Target, YxiG family protein from Bacillales (possibly one domain of it): MNKKDIELQRSLEFLANGWEVSKLDIDYLHETISLIVESIRQQQIVRTHITFKEVLSFYVYQEEVAYSETLDATYRLNDRGKDDNVFVSEIGFHRNGFGQVKIKCIDPEQTAINAITSKTNMYFQVNNKDHFFIECNAIEINDDVFEGLIQSSESLKITLD
Starting binder, a minibinder of 63 residues: MKFRRIPLEVEVEVLGETYTFRVAVPKPEGYKLSDVKRIRIRLIKNPDGVYLELFLDFRPKRR

Folding the sequences together gives this model.
Amino acid sequence: MNKKDIELQRSLEFLANGWEVSKLDIDYLHETISLIVESIRQQQIVRTHITFKEVLSFYVYQEEVAYSETLDATYRLNDRGKDDNVFVSEIGFHRNGFGQVKIKCIDPEQTAINAITSKTNMYFQVNNKDHFFIECNAIEINDDVFEGLIQSSESLKITLD
Amino acid sequence: MKFRRIPLEVEVEVLGETYTFRVAVPKPEGYKLSDVKRIRIRLIKNPDGVYLELFLDFRPKRR
């Protein structure tokens, strides 16, 4: 793991625990995901602007409903009031680290099998429950730009047998 | 544009768990899986199971 990878990991680790999400914006046209997080220190707002760039894959994992033993009832986890705070629980970077998908064509009339593999290198969690996995080649944190986050051999791979 | 549904096996590994799905997705005729430019996934965990929403974005073919 090179020096810039370590610097990126540390920058993101600083944002875990207690930064409030003021914006999450997905721009499919420009292949970016924008995340603005805020913290209040001594009555001043500190903002960090995070832009995931050259996004190849984006996975969202959510638990939509839960059971309450106290109420003996099922309720939706995503039904929070508009005044509820949204905060970053975790955020991180790891070249090989967070999630992966394999997709294979299983048409029995095909003589060759095509497959796609995707590995995400970015992760963040919101409110201890919503999980976001991103495969991107670049990230901008305020004025700092980190590029080359995907090895060329790790981009969306197509395999023929 | 004409579409053909193709059968896929999708294996998603997140948070130390592996989920396998069999789905049929629309694919434009004249495109291959190698033409996929972007993958979007939503996994939804409910008490009765885990559900997949899968979107494949194909690179446009230019004339």

The site on the target is mostly strands with connecting loops. One stretch runs from Leu56 to Glu63, another from Phe98 to Cys105, and loop residues around Asp107 and Asn114 lie nearby. The binder answers with two strands of its own. Its strand 1 forms backbone hydrogen bonds with the target's Gln100, Lys102, Lys104 and Ile106, and its strand 3 does the same with the target's Leu56, Phe58, Val60, Gln62 and Glu64. Between these ladders, binder side chains such as Leu8, Val10, Leu15 and Ile39 meet the target's Ile103, Tyr61 and Phe133. Structures and outcomes alike are computed by a model, not measured in a laboratory. Each round compares a variant with the working design, the best one so far.

Problem: Round 1 makes two substitutions on the binder's strand 3, arginine 42 to histidine and isoleucine 44 to valine. How does predicted binding respond?

Solution: The predicted effect is positive, and both substitutions enter the working design. Arg42 has a hydrogen bond with the target's Gln62. His42 keeps one and also rests against Val60 and Gln62. Val44 stays against the target's Glu64, as Ile44 did. The more compact histidine may simply sit closer to the strand, but the two substitutions are not separated.

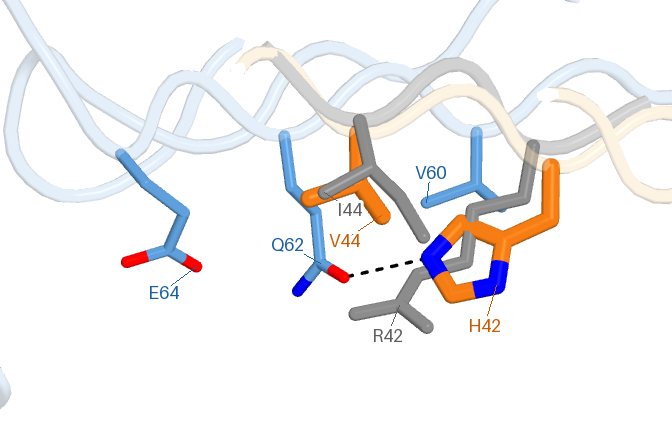
Arginine 42 to histidine and isoleucine 44 to valine, with the old side chains gray, the new ones orange, and the target's Val60, Gln62 and Glu64 blue. Here and below, any dashes link polar atoms that lie close in one sampled model; the description keeps to bonds found in a majority of the models.

Problem: Round 2 changes valine 14 to phenylalanine, at the end of strand 1, and arginine 40 to valine, on strand 3. Does the interface gain or lose?

Solution: The pair is predicted to be very harmful, so the working design stays as it was. Phe14 still touches the target's Tyr61 and Phe133, just as Val14 does. Val40 keeps contact with Tyr28 but loses arginine's hydrogen bond there, and the neighboring Leu15 loses Tyr61. A likely reason is that phenylalanine is too large for valine's place, though the loss at position 40 may contribute.

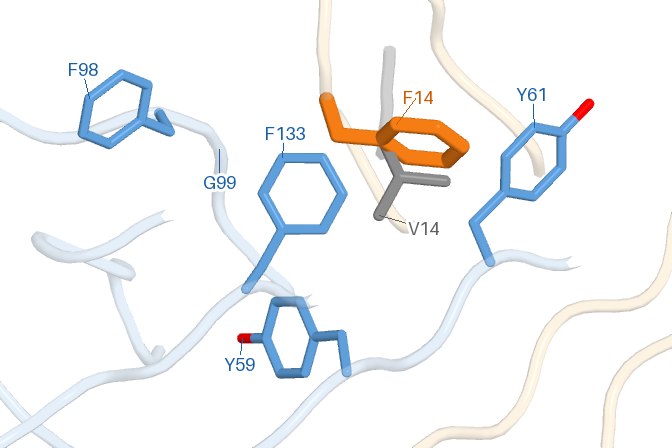
Valine 14 to phenylalanine, beside the target's Tyr59, Tyr61, Phe98, Gly99 and Phe133.

Problem: In round 3, proline 7 on strand 1 becomes methionine, and lysine 45 on strand 3 becomes histidine. What should the model make of this?

Solution: It computes the combination to be highly unfavorable, and neither substitution is kept. Met7 preserves what Pro7 has: a backbone hydrogen bond with the target's Ile106 and contact with Ile106 and Asp107. More changes at position 45. Lys45 lies against Tyr61 and Glu63, with backbone hydrogen bonds to Gln62 and Glu64. His45 gains a hydrogen bond with Tyr61 but gives up Glu63 and the backbone link to Glu64. Losing lysine's positive charge beside acidic residues may hurt. The binder's Lys37 also loses its salt bridge with the target's Glu31.

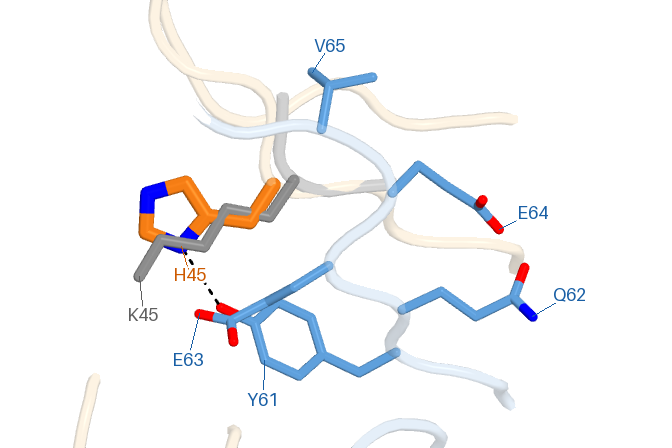
Lysine 45 to histidine, near the target's Tyr61, Gln62, Glu63, Glu64 and Val65.

Problem: Round 4 returns to position 7, this time with proline 7 to arginine, and adds arginine 38 to leucine on strand 3. Is the interface better off?

Solution: The modelled interaction gets stronger, and both substitutions join the working design. Arg7 retains the backbone hydrogen bond with the target's Ile106, and its own backbone adds one to Asp107. Leu38 keeps Arg38's contacts with Tyr28 and Leu56 and adds Val55 and Ser57. There is a cost, since the binder's Arg4 loses its salt bridge with Asp107. An uncharged, greasy side chain plausibly suits the surface around Val55 and Leu56, but the round cannot divide the credit.

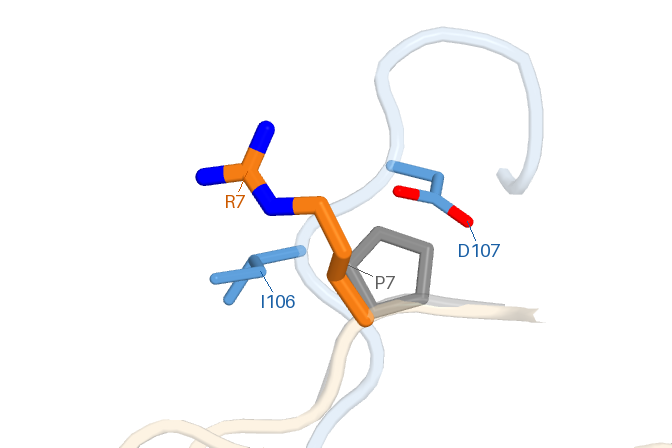
Proline 7 to arginine, with the target's Ile106 and Asp107.

Problem: Round 5 puts phenylalanine in place of two leucines, leucine 8 on strand 1 and leucine 33 in a loop. Do larger aromatic rings help here?

Solution: The predicted effect is strongly negative, and the working design is unchanged. Phe8 holds on to Leu8's contacts with the target's Ile103 and Cys105 and adds Lys104. Phe33 moves from Asn114 to Ile113. Nothing in these contacts accounts for so large a drop. The extra bulk of the rings may strain the fit, but that is only an inference.

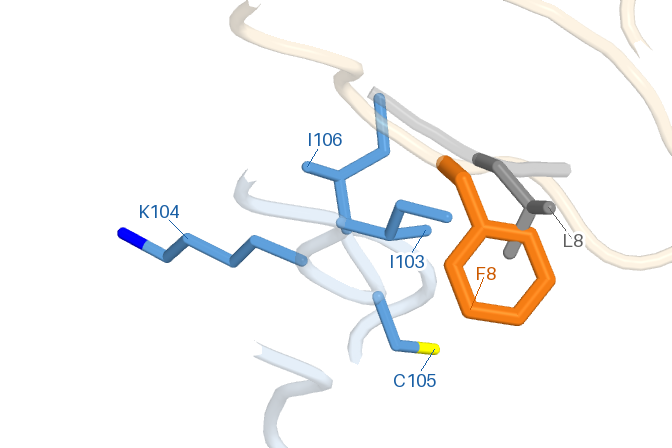
Leucine 8 to phenylalanine, with the target's Ile103, Lys104, Cys105 and Ile106.

Problem: Round 6 combines three substitutions: valine 10 to asparagine and valine 14 to leucine on strand 1, and arginine 22 to methionine on strand 2. Can the interface absorb them?

Solution: It is computed to be far less favorable, and none is carried forward. In the working design, Val10 meets the target's Ile103, Val14 meets Tyr61 and Phe133, and Arg22 rests on Ile106. For the variant, the model finds no placement it can trust, so there are no new contacts to compare. Polar asparagine seems a poor partner for Ile103, but any of the three could be responsible.

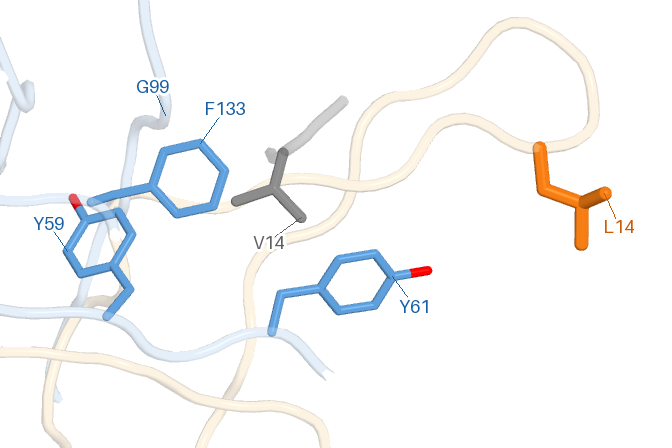
Valine 14 to leucine, with the variant laid onto the earlier design's pose beside the target's Tyr59, Tyr61, Gly99 and Phe133.

Problem: Round 7 alters two neighbors at the end of strand 1, valine 14 to tryptophan and leucine 15 to threonine. What does the exchange do?

Solution: The pair is predicted to be severely harmful, and the working design stands. Val14 touches the target's Tyr61 and Phe133, while Leu15 reaches Tyr61, His131 and Phe133. Once more the variant yields no reliable pose. Tryptophan is much larger than valine, and threonine is smaller and more polar than leucine, so both may mismatch this aromatic corner.

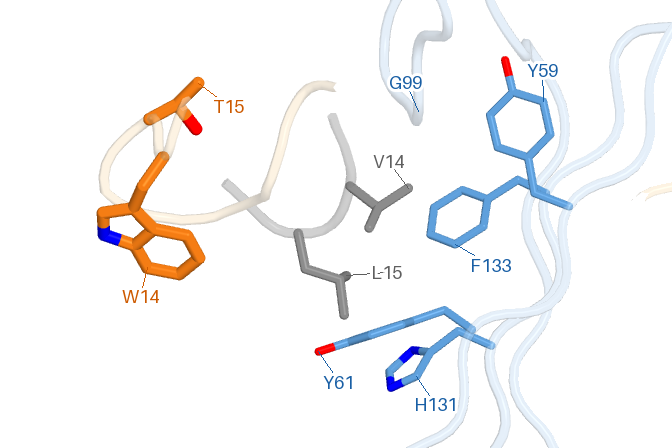
Valine 14 to tryptophan and leucine 15 to threonine, with the variant laid onto the earlier design's pose near the target's Tyr59, Tyr61, Gly99, His131 and Phe133.

Problem: Round 8 tries glutamate 11 to asparagine on strand 1, together with leucine 33 to phenylalanine in the loop. Which way does the prediction move?

Solution: The modelled interaction gets much weaker, and both substitutions are dropped. Asn11 keeps Glu11's backbone hydrogen bond with the target's Lys102. Phe33 keeps Asn114 and even gains Ile116 and Ile158. More contact goes with a worse prediction here, and the contacts do not say why.

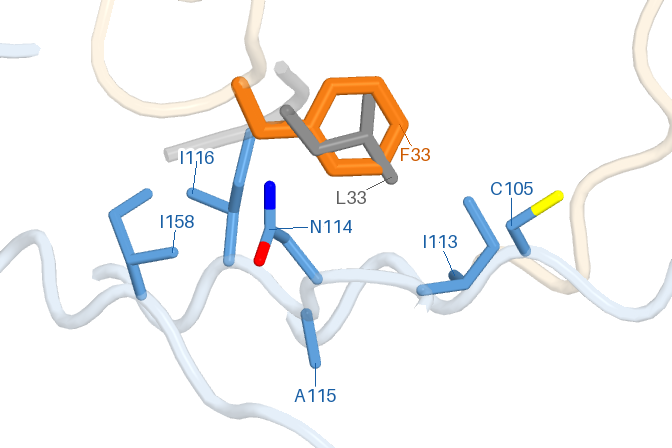
Leucine 33 to phenylalanine, among the target's Cys105, Ile113, Asn114, Ala115, Ile116 and Ile158.

Problem: Round 9 changes valine 10 to leucine on strand 1, and leucine 56 to phenylalanine and aspartate 57 to glutamine on strand 4. Is a greasy residue at position 10 enough?

Solution: Not in this company: the set is computed to be very unfavorable, and the working design remains. Leu10 still meets the target's Ile103, as Val10 does. Leu56 has only a slight contact with Ile103, which Phe56 loses, and Gln57 stays at the fringe near Tyr28 and Leu29. These small shifts leave the large drop unexplained.

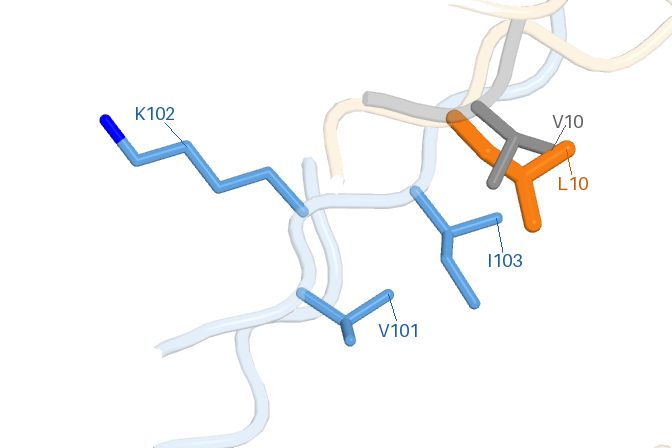
Valine 10 to leucine, with the target's Val101, Lys102 and Ile103.

Problem: Round 10 has three substitutions: methionine 1 to glycine at the chain's start, phenylalanine 3 to tyrosine on strand 1, and lysine 32 to aspartate in a loop. Does the prediction shift?

Solution: The predicted effect is positive, and all three enter the working design. Residues 1 and 3 have no steady contact with the target before or after. Lys32 has none either, whereas Asp32 rests against the target's Ile113. Nearby, Leu33 gains Ala115, and Leu54 gains Ile103, while Lys45 loses Glu63. The shorter aspartate may let the loop settle closer, but no single substitution can claim the gain.

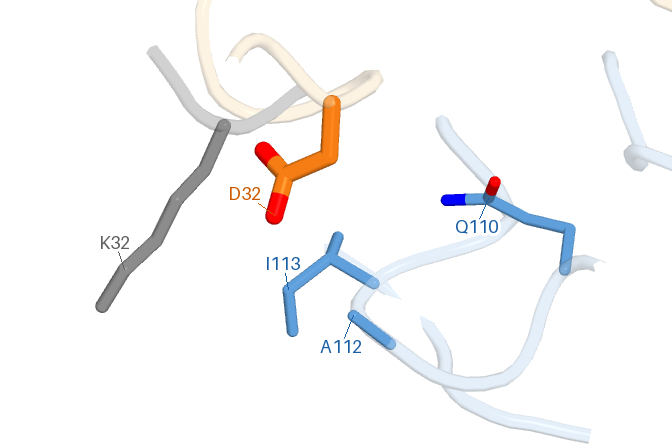
Lysine 32 to aspartate, near the target's Gln110, Ala112 and Ile113.

Problem: Round 11 makes valine 25 to serine on strand 2 and arginine 62 to proline near the chain's end. Does either matter to binding?

Solution: The pair is predicted to be harmless, with no real change, so the working design is kept. Neither position steadily touches the target, before or after. Elsewhere, Lys45 regains the target's Glu63 and Leu54 loses Ile103. Distance from the interface is the likely reason for so little effect.

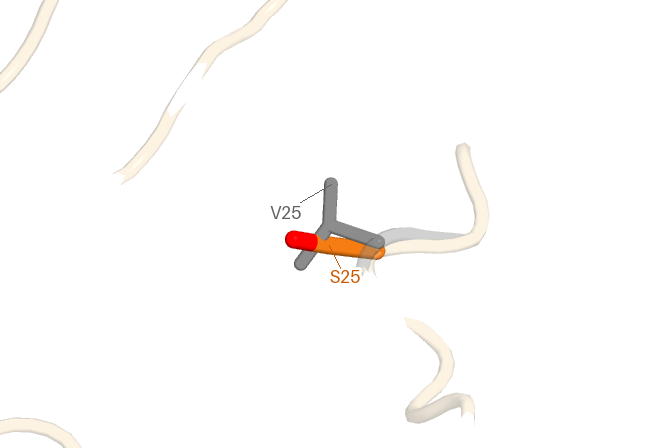
Valine 25 to serine, with no target residue close enough to be drawn.

Problem: Round 12 changes tyrosine 51 to lysine and phenylalanine 58 to tryptophan, both on strand 4. What follows?

Solution: The predicted effect is neutral, and the working design carries on unaltered. Neither residue has steady target contact in either version. Lys45 picks up the target's Glu63, and Val12 loses Val101, with no clear net result. Like the previous pair, these positions seem too remote to matter much.

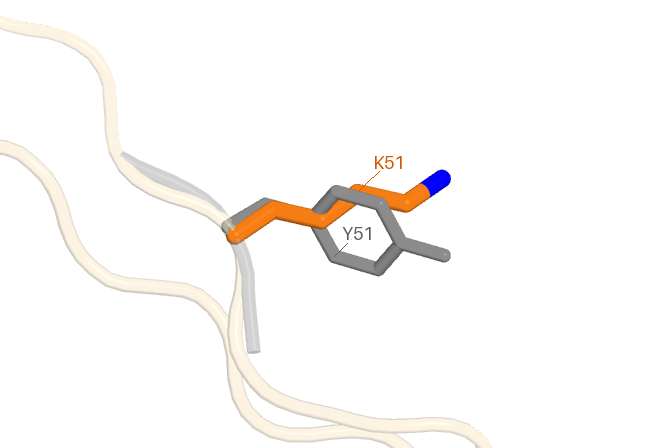
Tyrosine 51 to lysine, with no target residue close enough to be drawn.

Problem: Round 13 takes leucine 8 to arginine on strand 1 and leucine 15 to valine just beyond it. How well does the interface take it?

Solution: Badly: the modelled interaction gets much weaker, and both leucines stay. Leu8 rests on the target's Ile103 and Cys105, and Leu15 on Tyr61, His131 and Phe133. The variant gives no dependable pose. A charged arginine is a plausible misfit beside Ile103, while valine may be too short to replace leucine, but the round does not separate them.

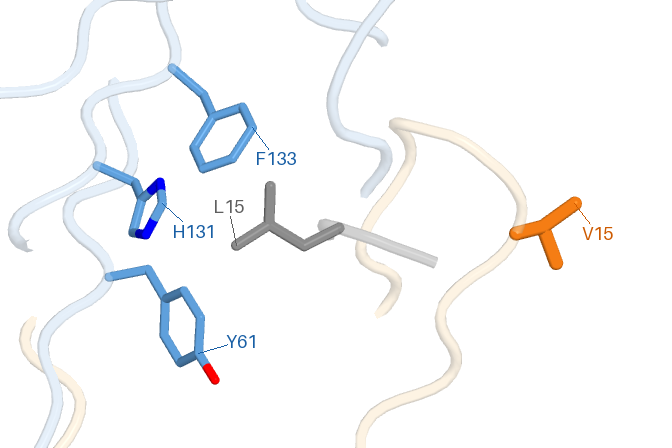
Leucine 15 to valine, with the variant laid onto the earlier design's pose beside the target's Tyr61, His131 and Phe133.

Problem: Round 14 repeats valine 25 to serine, now with glutamate 29 to valine in a loop. Is the new partner noticed?

Solution: Hardly; the pair is computed to be neither favorable nor unfavorable, and the working design does not change. Both residues lack steady contact with the target before and after, which fits the flat result.

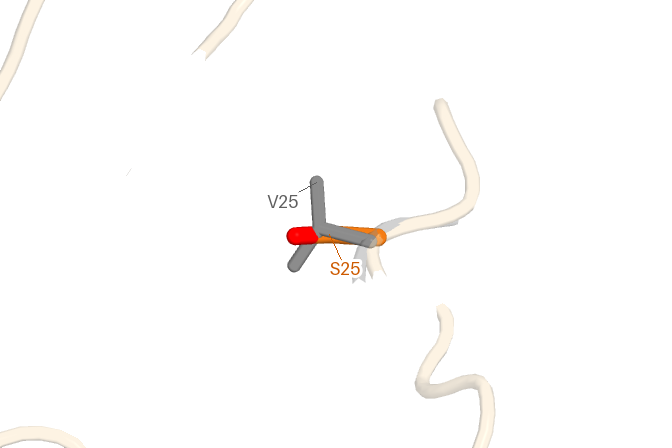
Valine 25 to serine, again with no target residue close enough to be drawn.

Problem: Round 15 places two large aromatics in a loop, serine 34 to tryptophan and valine 36 to tyrosine. Do they find partners?

Solution: They are predicted to be very harmful together, and neither is adopted. Ser34 touches the target's Ile113, but Trp34 only grazes Ile116. Val36 rests on Ile116, and Tyr36 has no steady contact at all. Leu33 also loses Asn114 and Ala115. The likely problem is size, with the bulky rings displacing the loop.

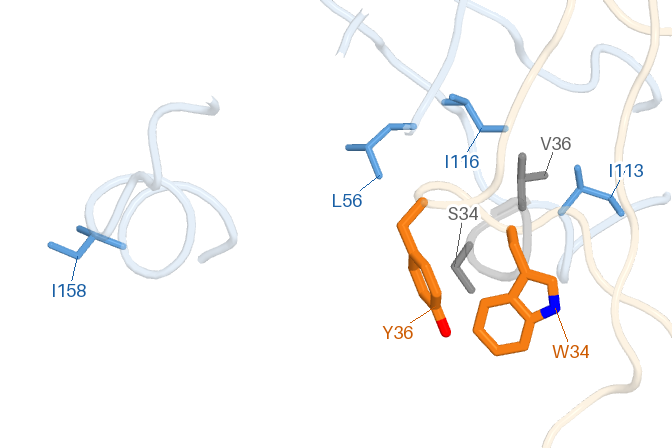
Serine 34 to tryptophan and valine 36 to tyrosine, near the target's Leu56, Ile113, Ile116 and Ile158.

Problem: Round 16 removes two negative charges from strand 1, glutamate 9 to isoleucine and glutamate 11 to glutamine. Are those charges needed?

Solution: Apparently not, since the predicted effect is close to nil, and the working design is retained. Ile9 and Gln11 keep the backbone hydrogen bonds with the target's Lys104 and Lys102, and Ile9 adds contact with Ile106. Preserved backbone pairing may be why the change is tolerated.

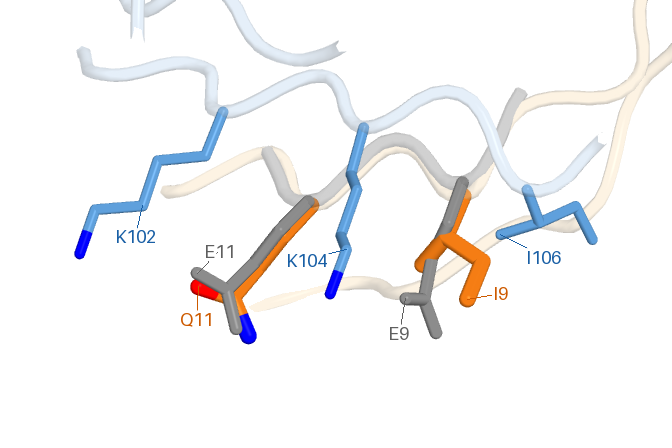
Glutamate 9 to isoleucine and glutamate 11 to glutamine, with the target's Lys102, Lys104 and Ile106.

The best design overall is the one reached in round 10, predicted to bind far better than the start: GKYRRIRLEVEVEVLGETYTFRVAVPKPEGYDLSDVKLIRIHLVKNPDGVYLELFLDFRPKRR

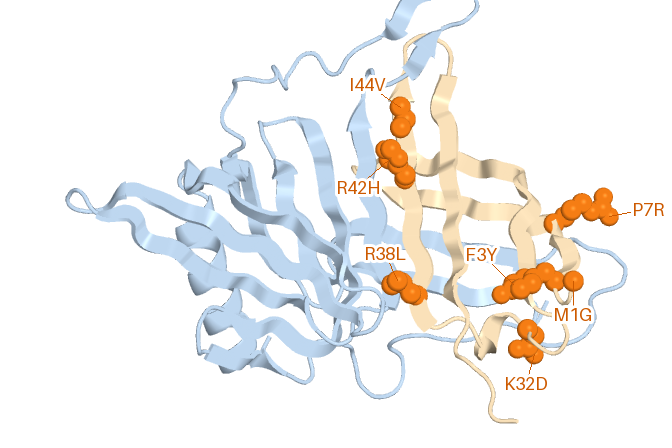
The whole final complex, with the target pale blue, the binder pale orange, and the side chains that differ from the start shown as orange spheres.

What does this target want from a binder? The predictions favor two strands that keep their backbone pairing, one along the target's Gln100 to Ile106 and the other along Leu56 to Glu64. Between them, they favor compact greasy side chains. Leucine at 8 and valine at 10 face Ile103, and every replacement tried there comes with a large loss, though always in company. At the aromatic corner of Tyr61 and Phe133, valine 14 looks best left alone, since phenylalanine, leucine and tryptophan, all larger, each appear in a failing set. Leucine 15 seems to need its full length, as threonine and valine both sit in failing pairs.

On the second strand, leucine at 38 and histidine at 42 belong to improving pairs, while lysine 45 is worth keeping near Glu63 and Glu64. Position 7 accepts arginine in one improving pair; methionine there appears only in a failing one. In the loop, the predictions favor aspartate at 32 and caution against large aromatics at 33, 34 and 36. The side chains at 9 and 11 look flexible, with isoleucine and glutamine tolerated together, although asparagine at 11 appears in a losing pair. Positions 25, 29, 51, 58 and 62 lie away from the target, and the substitutions tried there change little. Extra contact alone is no safe guide: phenylalanine at 33 gains neighbors in one round, and the prediction still falls sharply.